Client: The target is a MobA-like NTP transferase domain-containing protein from Alphaproteobacteria.

Target sequence: MSALILLLAAGTSTRMRGTDKLLEPVDNQPLLRLMAERCIKAGETRIILGPDQARRHAALADLDAHIVEAEGEDGMAASIRAGVKEVKTRSVMIVLADMPEITASDLHLLLSLHAQGLSPIIQAATHDGTPGQPVVFAAKYLKKLAALQGDEGAKSILTAHRHDVVRIPLQGDRATLDLDTPEAWAAWRASR

Starting minibinder: QEIFLNFSDSDEFLKSLARHFFEYDDDLSDEEIFERVKIIAKAVGIEFDFDLEDIKIIREEFKQ

The two are predicted to dock like this:
């Protein structure tokens, strides 16, 4: 059974000062749609949205993915809980929607290394080894993922189970580069 | 079964990495693919005597 990809797209854009970061255009389409297409190309995908995100729903129209709504007020933990709901026997890969340099090839690589049995947890890192995202978790972690609380997401699992983590350096800083402010967007567009 | 911590199948693992890049990053040069394979091998603790010529040989096999 192949791994399930969880694209986390429920977060608000409070640091974007009135705009939705995931709807900012990249190559003539919303960033969210670009990232969703990359995930779908790499495998079976769930996309996690928050309540009242009609414009994000519209950006995902006609995609071959299951959209679920996050429940609860604790941010990334709520999104992960929603994403793993009723998942019992599959590995999952957690992908953040605001990381525009993560490619479908990067996603395939991490999934393939996990499927080959490299480690129960495969975590992307920067070129020089700084840990980041995405992260693949073996099915034995599903109960822990379903029980996450607070605003650190899966970091507590990574810290508690570091002996199960193998870090895979991707090109450049793509495993840590996220676009969460207008300044980050401007810098990224300028560097393309 | 534990091949990622065992060097007995290192060459097949490294070849699988190269083939991944041939398929999913078809705009990369052999030099770029070799560098990515080296970085990943180092990160997972695999020693290898795999060189750039091996990438070229694997690419020719992959095309067939």
């Amino acid at each position: 059974m192949s791994a399930l990809i969880l694209l986390l797209a429920a977060g608000t854009s409070t640091r974007m000062r009135g705009t939705d970061k995931l709807l900012e255009p990249v190559d003539n389409q919303p960033l969210l749609r670009l990232m969703a297409e990359r995930c779908i190309k790499a495998g079976e995908t769930r996309i996690i949205l928050g309540p009242d995100q009609a414009r994000r729903h519209a950006a995902l129209a006609d995609l071959d993915a299951h959209i679920v709504e996050a429940e609860g007020e604790d941010g990334m933990a709520a999104s992960i809980r929603a994403g793993v709901k009723e998942v019992k026997t599959r590995s999952v890969m957690i992908v953040l929607a605001d990381m525009p340099e993560i490619t479908a090839s990067d996603l395939h690589l991490l999934l393939s290394l996990h499927a080959q049995g490299l480690s129960p947890i495969i975590q992307a890192a920067t070129h020089d080894g700084t840990p980041g995202q995405p992260v693949v978790f073996a099915a034995k972690y599903l109960k822990k993922l379903a029980a996450l609380q607070g605003d650190e997401g899966a970091k507590s699992i990574l810290t508690a189970h570091r002996h199960d983590v193998v870090r895979i350096p991707l090109q450049g800083d793509r495993a840590t580069l996220d676009l969460d402010t207008p300044e980050a967007w401007a810098a990224w567009r300028a560097s393309r | 079964q534990e091949i990622f911590l065992n060097f007995s199948d290192s060459d097949e693992f490294l070849k699988s990495l190269a083939r991944h890049f041939f398929e999913y990053d078809d705009d990369l040069s052999d030099e770029e693919i070799f560098e990515r394979v080296k970085i990943i091998a180092k990160a997972v603790g695999i020693e290898f005597d795999f060189d750039l010529e091996d990438i070229k040989i694997i690419r020719e096999e992959f095309k067939q």

Consultant: Every structure and binding outcome here is a computed prediction, not a measurement.

Client: The binder's loop residue Asp25 hydrogen-bonds to target Ser105, and Ile39 in helix 2 rests against target His127 and Pro169. Is this binder improved by D25Y/I39T?

Consultant: It appears not; predicted binding worsens sharply. No reliable pose emerges, and the two replacements cannot be judged separately.

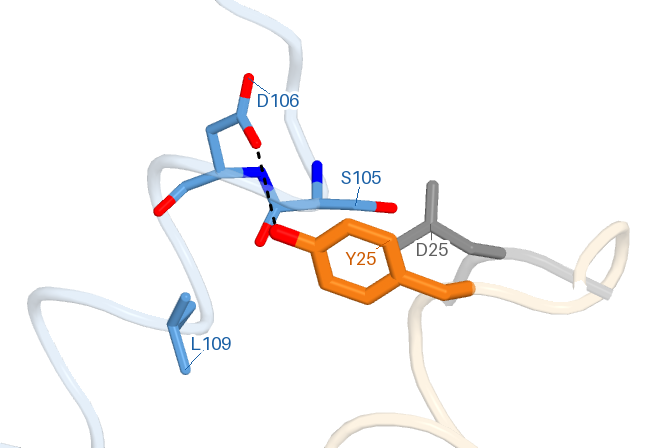
D25Y near target Ser105, Asp106 and Leu109, with the old side chain gray, the new one orange and target residues blue. The close-ups each come from a single predicted structure, whose polar contacts are dashed; the discussion ignores those that don't recur across predictions.

Client: Will D25M alone, replacing that partner of Ser105, let the binder engage the target more strongly?

Consultant: No, far less strongly in the prediction, with no dependable pose. Methionine probably cannot supply the hydrogen bond that aspartate's carboxylate makes.

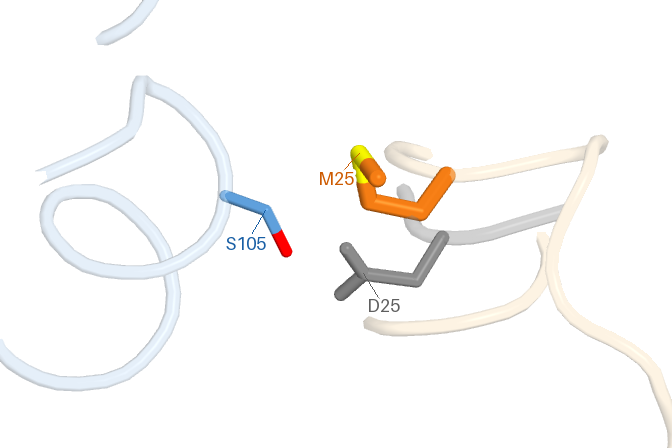
D25M beside target Ser105.

Client: His20, in binder helix 1, hydrogen-bonds to target Ser105, including its backbone, and lies against His108 and Leu109. Does H20D leave binding intact?

Consultant: No, it severely impairs predicted binding, and the pose becomes uncertain. Aspartate is shorter and negatively charged, so it likely cannot match the ring's combination of hydrogen bonding and packing.

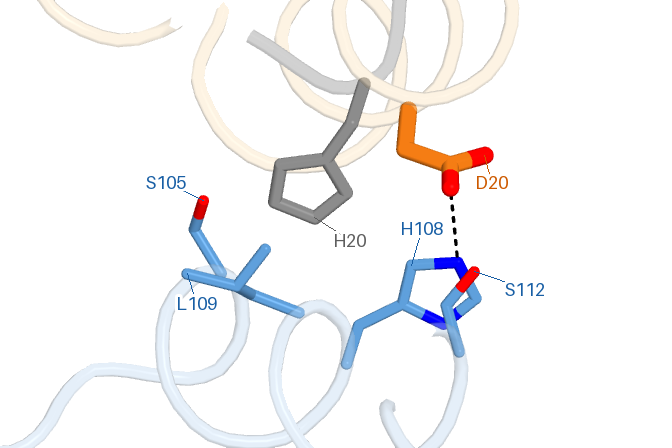
H20D with target Ser105, His108, Leu109 and Ser112.

Client: Binder loop residue Phe4 touches target Ser119, while Arg36 in helix 2 packs against and hydrogen-bonds to target Gln171. Does F4K/R36Q help or hurt?

Consultant: It helps predicted binding greatly, making this the best design so far. Lys4 has no lasting contact, and binder Ser16 loses its hydrogen bond to target Gln116. Gln36 still touches Gln171 but now hydrogen-bonds to target His127 and the Pro169 backbone. A shorter, neutral amide may suit that spot, though neither replacement is tested alone.

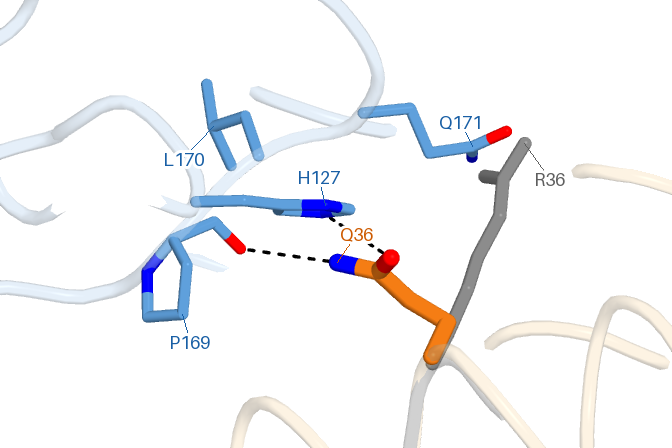
R36Q among target His127, Pro169, Leu170 and Gln171.

Client: In binder helix 1, Phe13 contacts target Leu113, and Tyr24 contacts Ser105 and His108. Quick question: does adding F13V/Y24R make it bind better?

Consultant: No, it is predicted to bind much worse, without a trustworthy pose. Two aromatic contacts go at once, and either loss could matter.

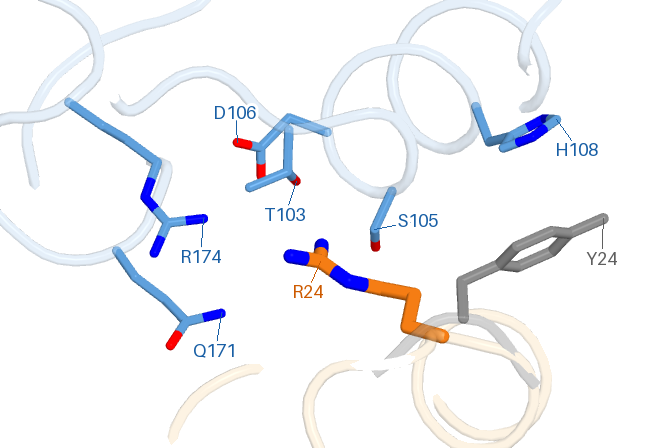
Y24R, laid onto the earlier design's pose, near target Ser105, His108 and Gln171.

Client: Is Y24L/I39T likely to strengthen binding? Binder Tyr24 spans target Ser105 and His108, and Ile39 meets His127 and Pro169.

Consultant: No, the prediction is that it weakens it. Leu24 reaches only His108, Thr39 keeps both partners, and binder Gln36 slips off Gln171. Smaller side chains may cover the surface less well, but their shares of the loss are unclear.

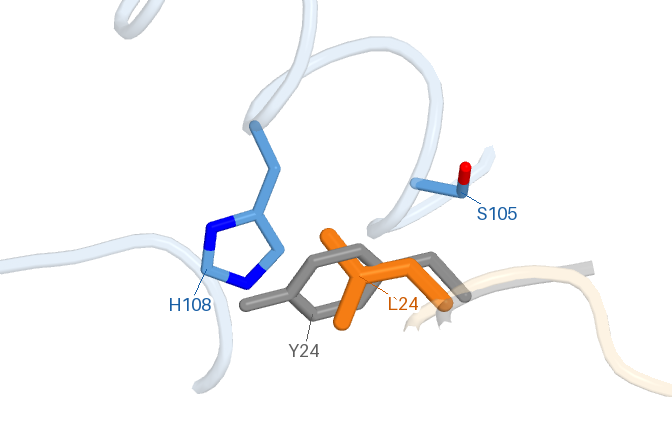
Y24L with target Ser105 and His108.

Client: In binder helix 1, Ser16 just grazes target Gln116, and Phe21 brushes Leu109 and Gln171. Is this binder improved by S16L/F21G?

Consultant: It appears not; modelled binding falls steeply, and no convincing pose remains. Such light contacts hardly explain that. Glycine might destabilize the helix and remove internal packing, but Leu16 could also contribute.

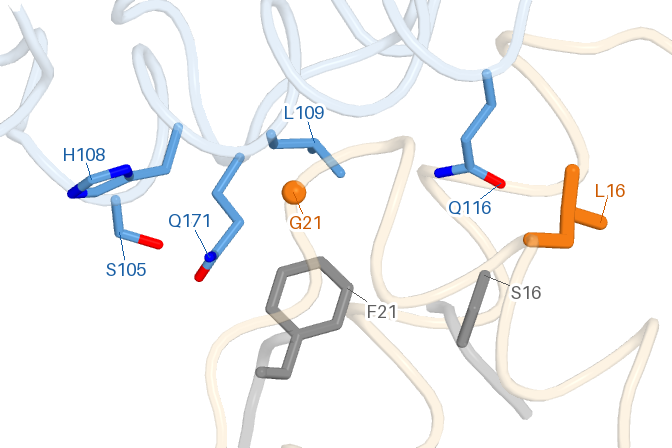
S16L/F21G, laid onto the earlier design's pose, near target Leu109, Gln116 and Gln171.

Client: Will Y24T, removing the binder's ring from target Ser105 and His108, let it engage more strongly?

Consultant: No, much less strongly, as modelled. Thr24 touches and hydrogen-bonds to Ser105 but misses His108. Binder His20 loses packing on Ser105, Asp25 its bond to Ser105, and Gln36 its bond to the Pro169 backbone, although binder Val44 gains contact with target Leu118. The ring probably helps seat the wider interface.

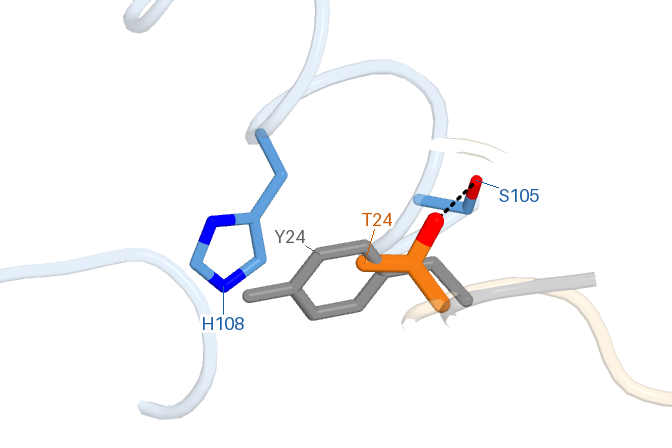
Y24T beside target Ser105 and His108.

Client: Leu5, in the binder's opening loop, leans on target Leu118. Does L5M leave binding intact?

Consultant: Yes, predicted binding is essentially untouched. Met5 keeps that contact, plausibly because it is similarly hydrophobic, and binder His20 adds a hydrogen bond to target His108. The best design so far keeps Leu5.

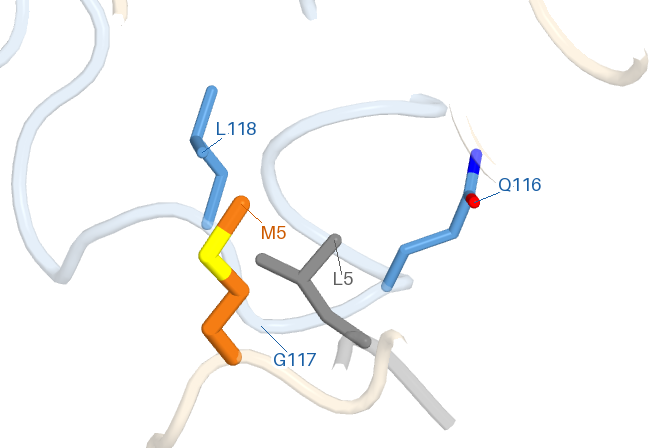
L5M near target Gln116, Gly117 and Leu118.

Client: Ala43, in binder helix 2, sits against target Pro169. Does A43E help or hurt?

Consultant: It hurts predicted binding. Glu43 still touches Pro169, but binder Gln36 loses both hydrogen bonds. New bonds from binder Ser16 to Gln116 and His20 to His108, plus Val44 touching Leu118, do not compensate. A larger, charged side chain may shift helix 2.

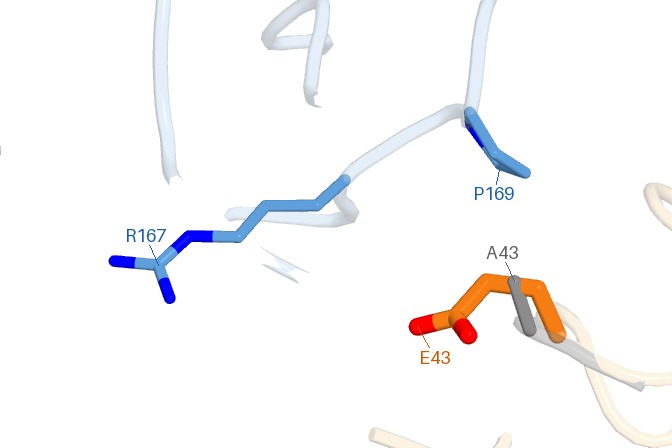
A43E with target Arg167 and Pro169.

Client: Binder Leu17, in helix 1, only skims target Leu109 and Leu113, while Asp25 bonds to Ser105. Does L17I/D25L make it bind better?

Consultant: No, it is expected to bind far worse, and the pose is unreliable. Leucine cannot make that hydrogen bond, echoing D25M, while Ile17's role stays unresolved.

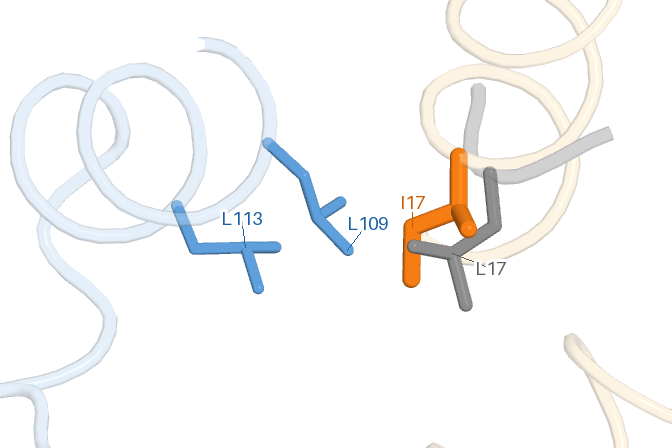
L17I near target Leu109 and Leu113.

Client: Is F13V alone, where the binder's ring meets target Leu113, likely to strengthen binding?

Consultant: No, it probably weakens it, by the prediction. Val13 seems too short to hold that contact. Binder Gln36 loses both hydrogen bonds, though His20 gains one to His108. The drop is milder than with F13V/Y24R, suggesting Arg24 added to that loss.

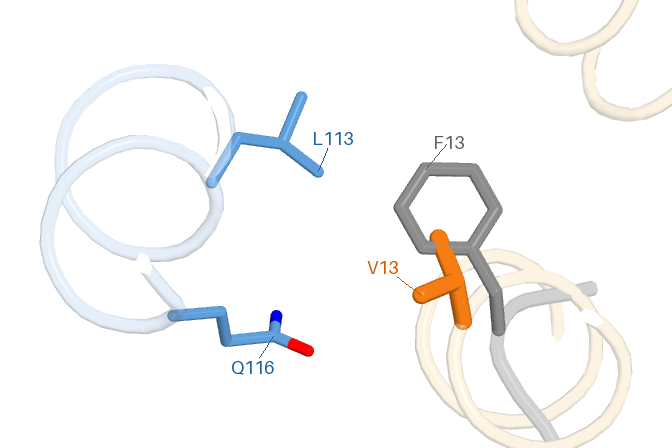
F13V near target Leu113 and Gln116.

Client: Is this binder improved by L5Y, at the loop leucine touching target Leu118?

Consultant: It appears so; predicted binding rises, and this becomes the best design so far. Tyr5 lies against target Leu113 and Gln116, and the binder backbone at Ile3 and Tyr5 hydrogen-bonds to Gln116. Binder Phe7 also gains contacts with Leu113 and Gly117. The broad ring seems to reseat the loop in a way leucine and methionine do not.

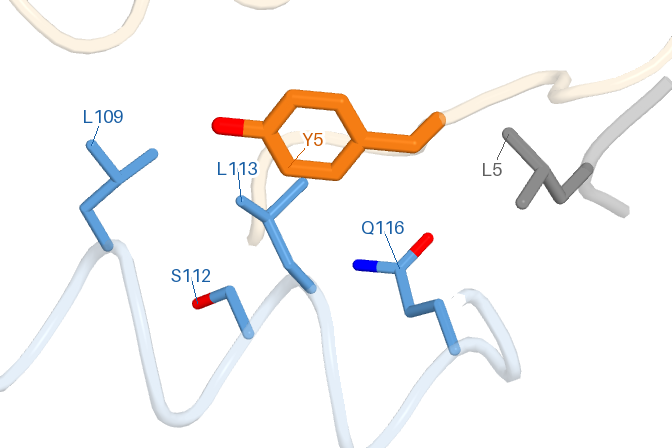
L5Y, with the old binder laid onto the new pose, near target Leu109, Ser112, Leu113 and Gln116.

Client: Lys15, in binder helix 1, has no consistent target contact. Will K15E let the binder engage more strongly?

Consultant: No, less strongly in the prediction. Glu15 also stays clear of the target, yet binder Ile3 and Tyr5 lose their backbone bonds, and Tyr5 leaves Leu113, while Ile3 picks up target Val166. Reversing the charge may disturb the loop indirectly; the contacts do not show how.

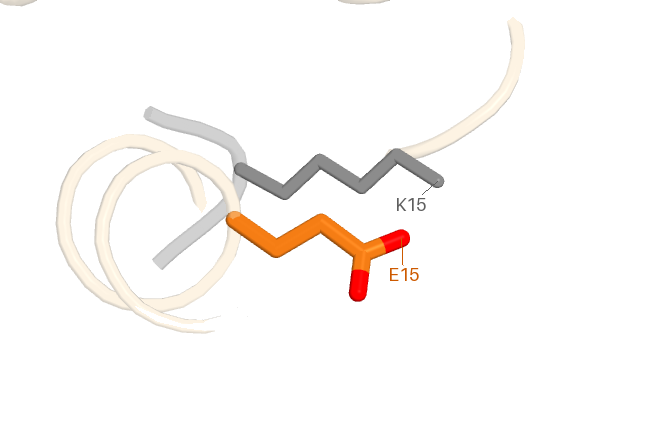
K15E, with no target residue close enough to draw.

Client: Binder Tyr5 contacts target Leu113 and Gln116, bonding to the latter through its backbone, and Asp25 bonds to Ser105. Does Y5E/D25S leave binding intact?

Consultant: No, it badly impairs modelled binding. Ser25 keeps the hydrogen bond, but Glu5 finds no stable contact, binder Ile3 loses its bond to Gln116, and Phe7 leaves Leu113. Charge probably suits this partly hydrophobic patch poorly, though Ser25 may share responsibility.

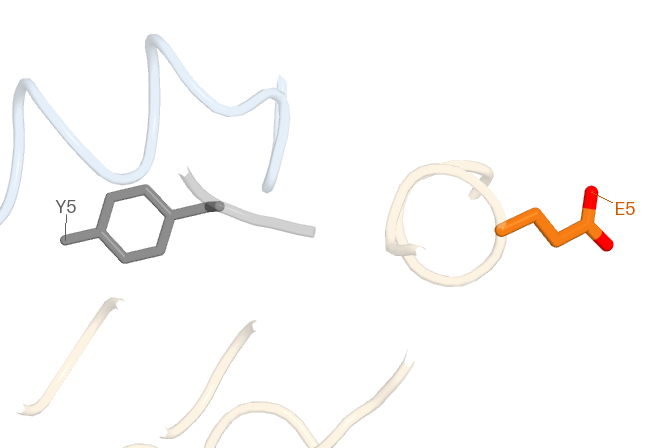
Y5E, with the old binder laid onto the new pose and no target residue close enough to draw.

Client: Which design comes out best overall?

Consultant: The one carrying F4K/L5Y/R36Q, with a confidently modelled interface and far better predicted binding than the start.

Final sequence: QEIKYNFSDSDEFLKSLARHFFEYDDDLSDEEIFEQVKIIAKAVGIEFDFDLEDIKIIREEFKQ

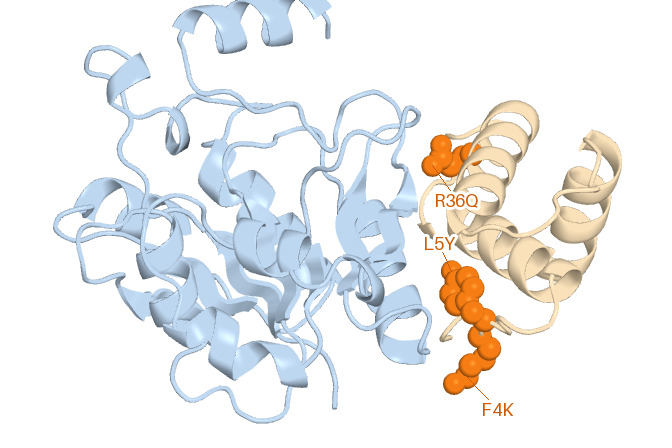
The final complex, with the target pale blue, the binder pale orange and side chains that differ from the start as orange spheres.

Client: What does this target want from a binder?

Consultant: The predictions favor aromatic side chains at binder positions 5 and 13, joining Phe7 around target Leu113, with the loop backbone bonded to Gln116. Around target Ser105 and His108, they favor His20, Tyr24 and the hydrogen-bonding Asp25. At target His127 and Pro169, the preferred arrangement has Gln36's amide, hydrophobic Ile39 and small Ala43, although Gln36 appears only together with Lys4.

They argue against shrinking the rings at 13 and 24, nonpolar replacements at 25, and acidic residues at 15, 20 and 43. Glutamate at 5 and glycine at 21 also look risky, but that evidence comes only from paired replacements.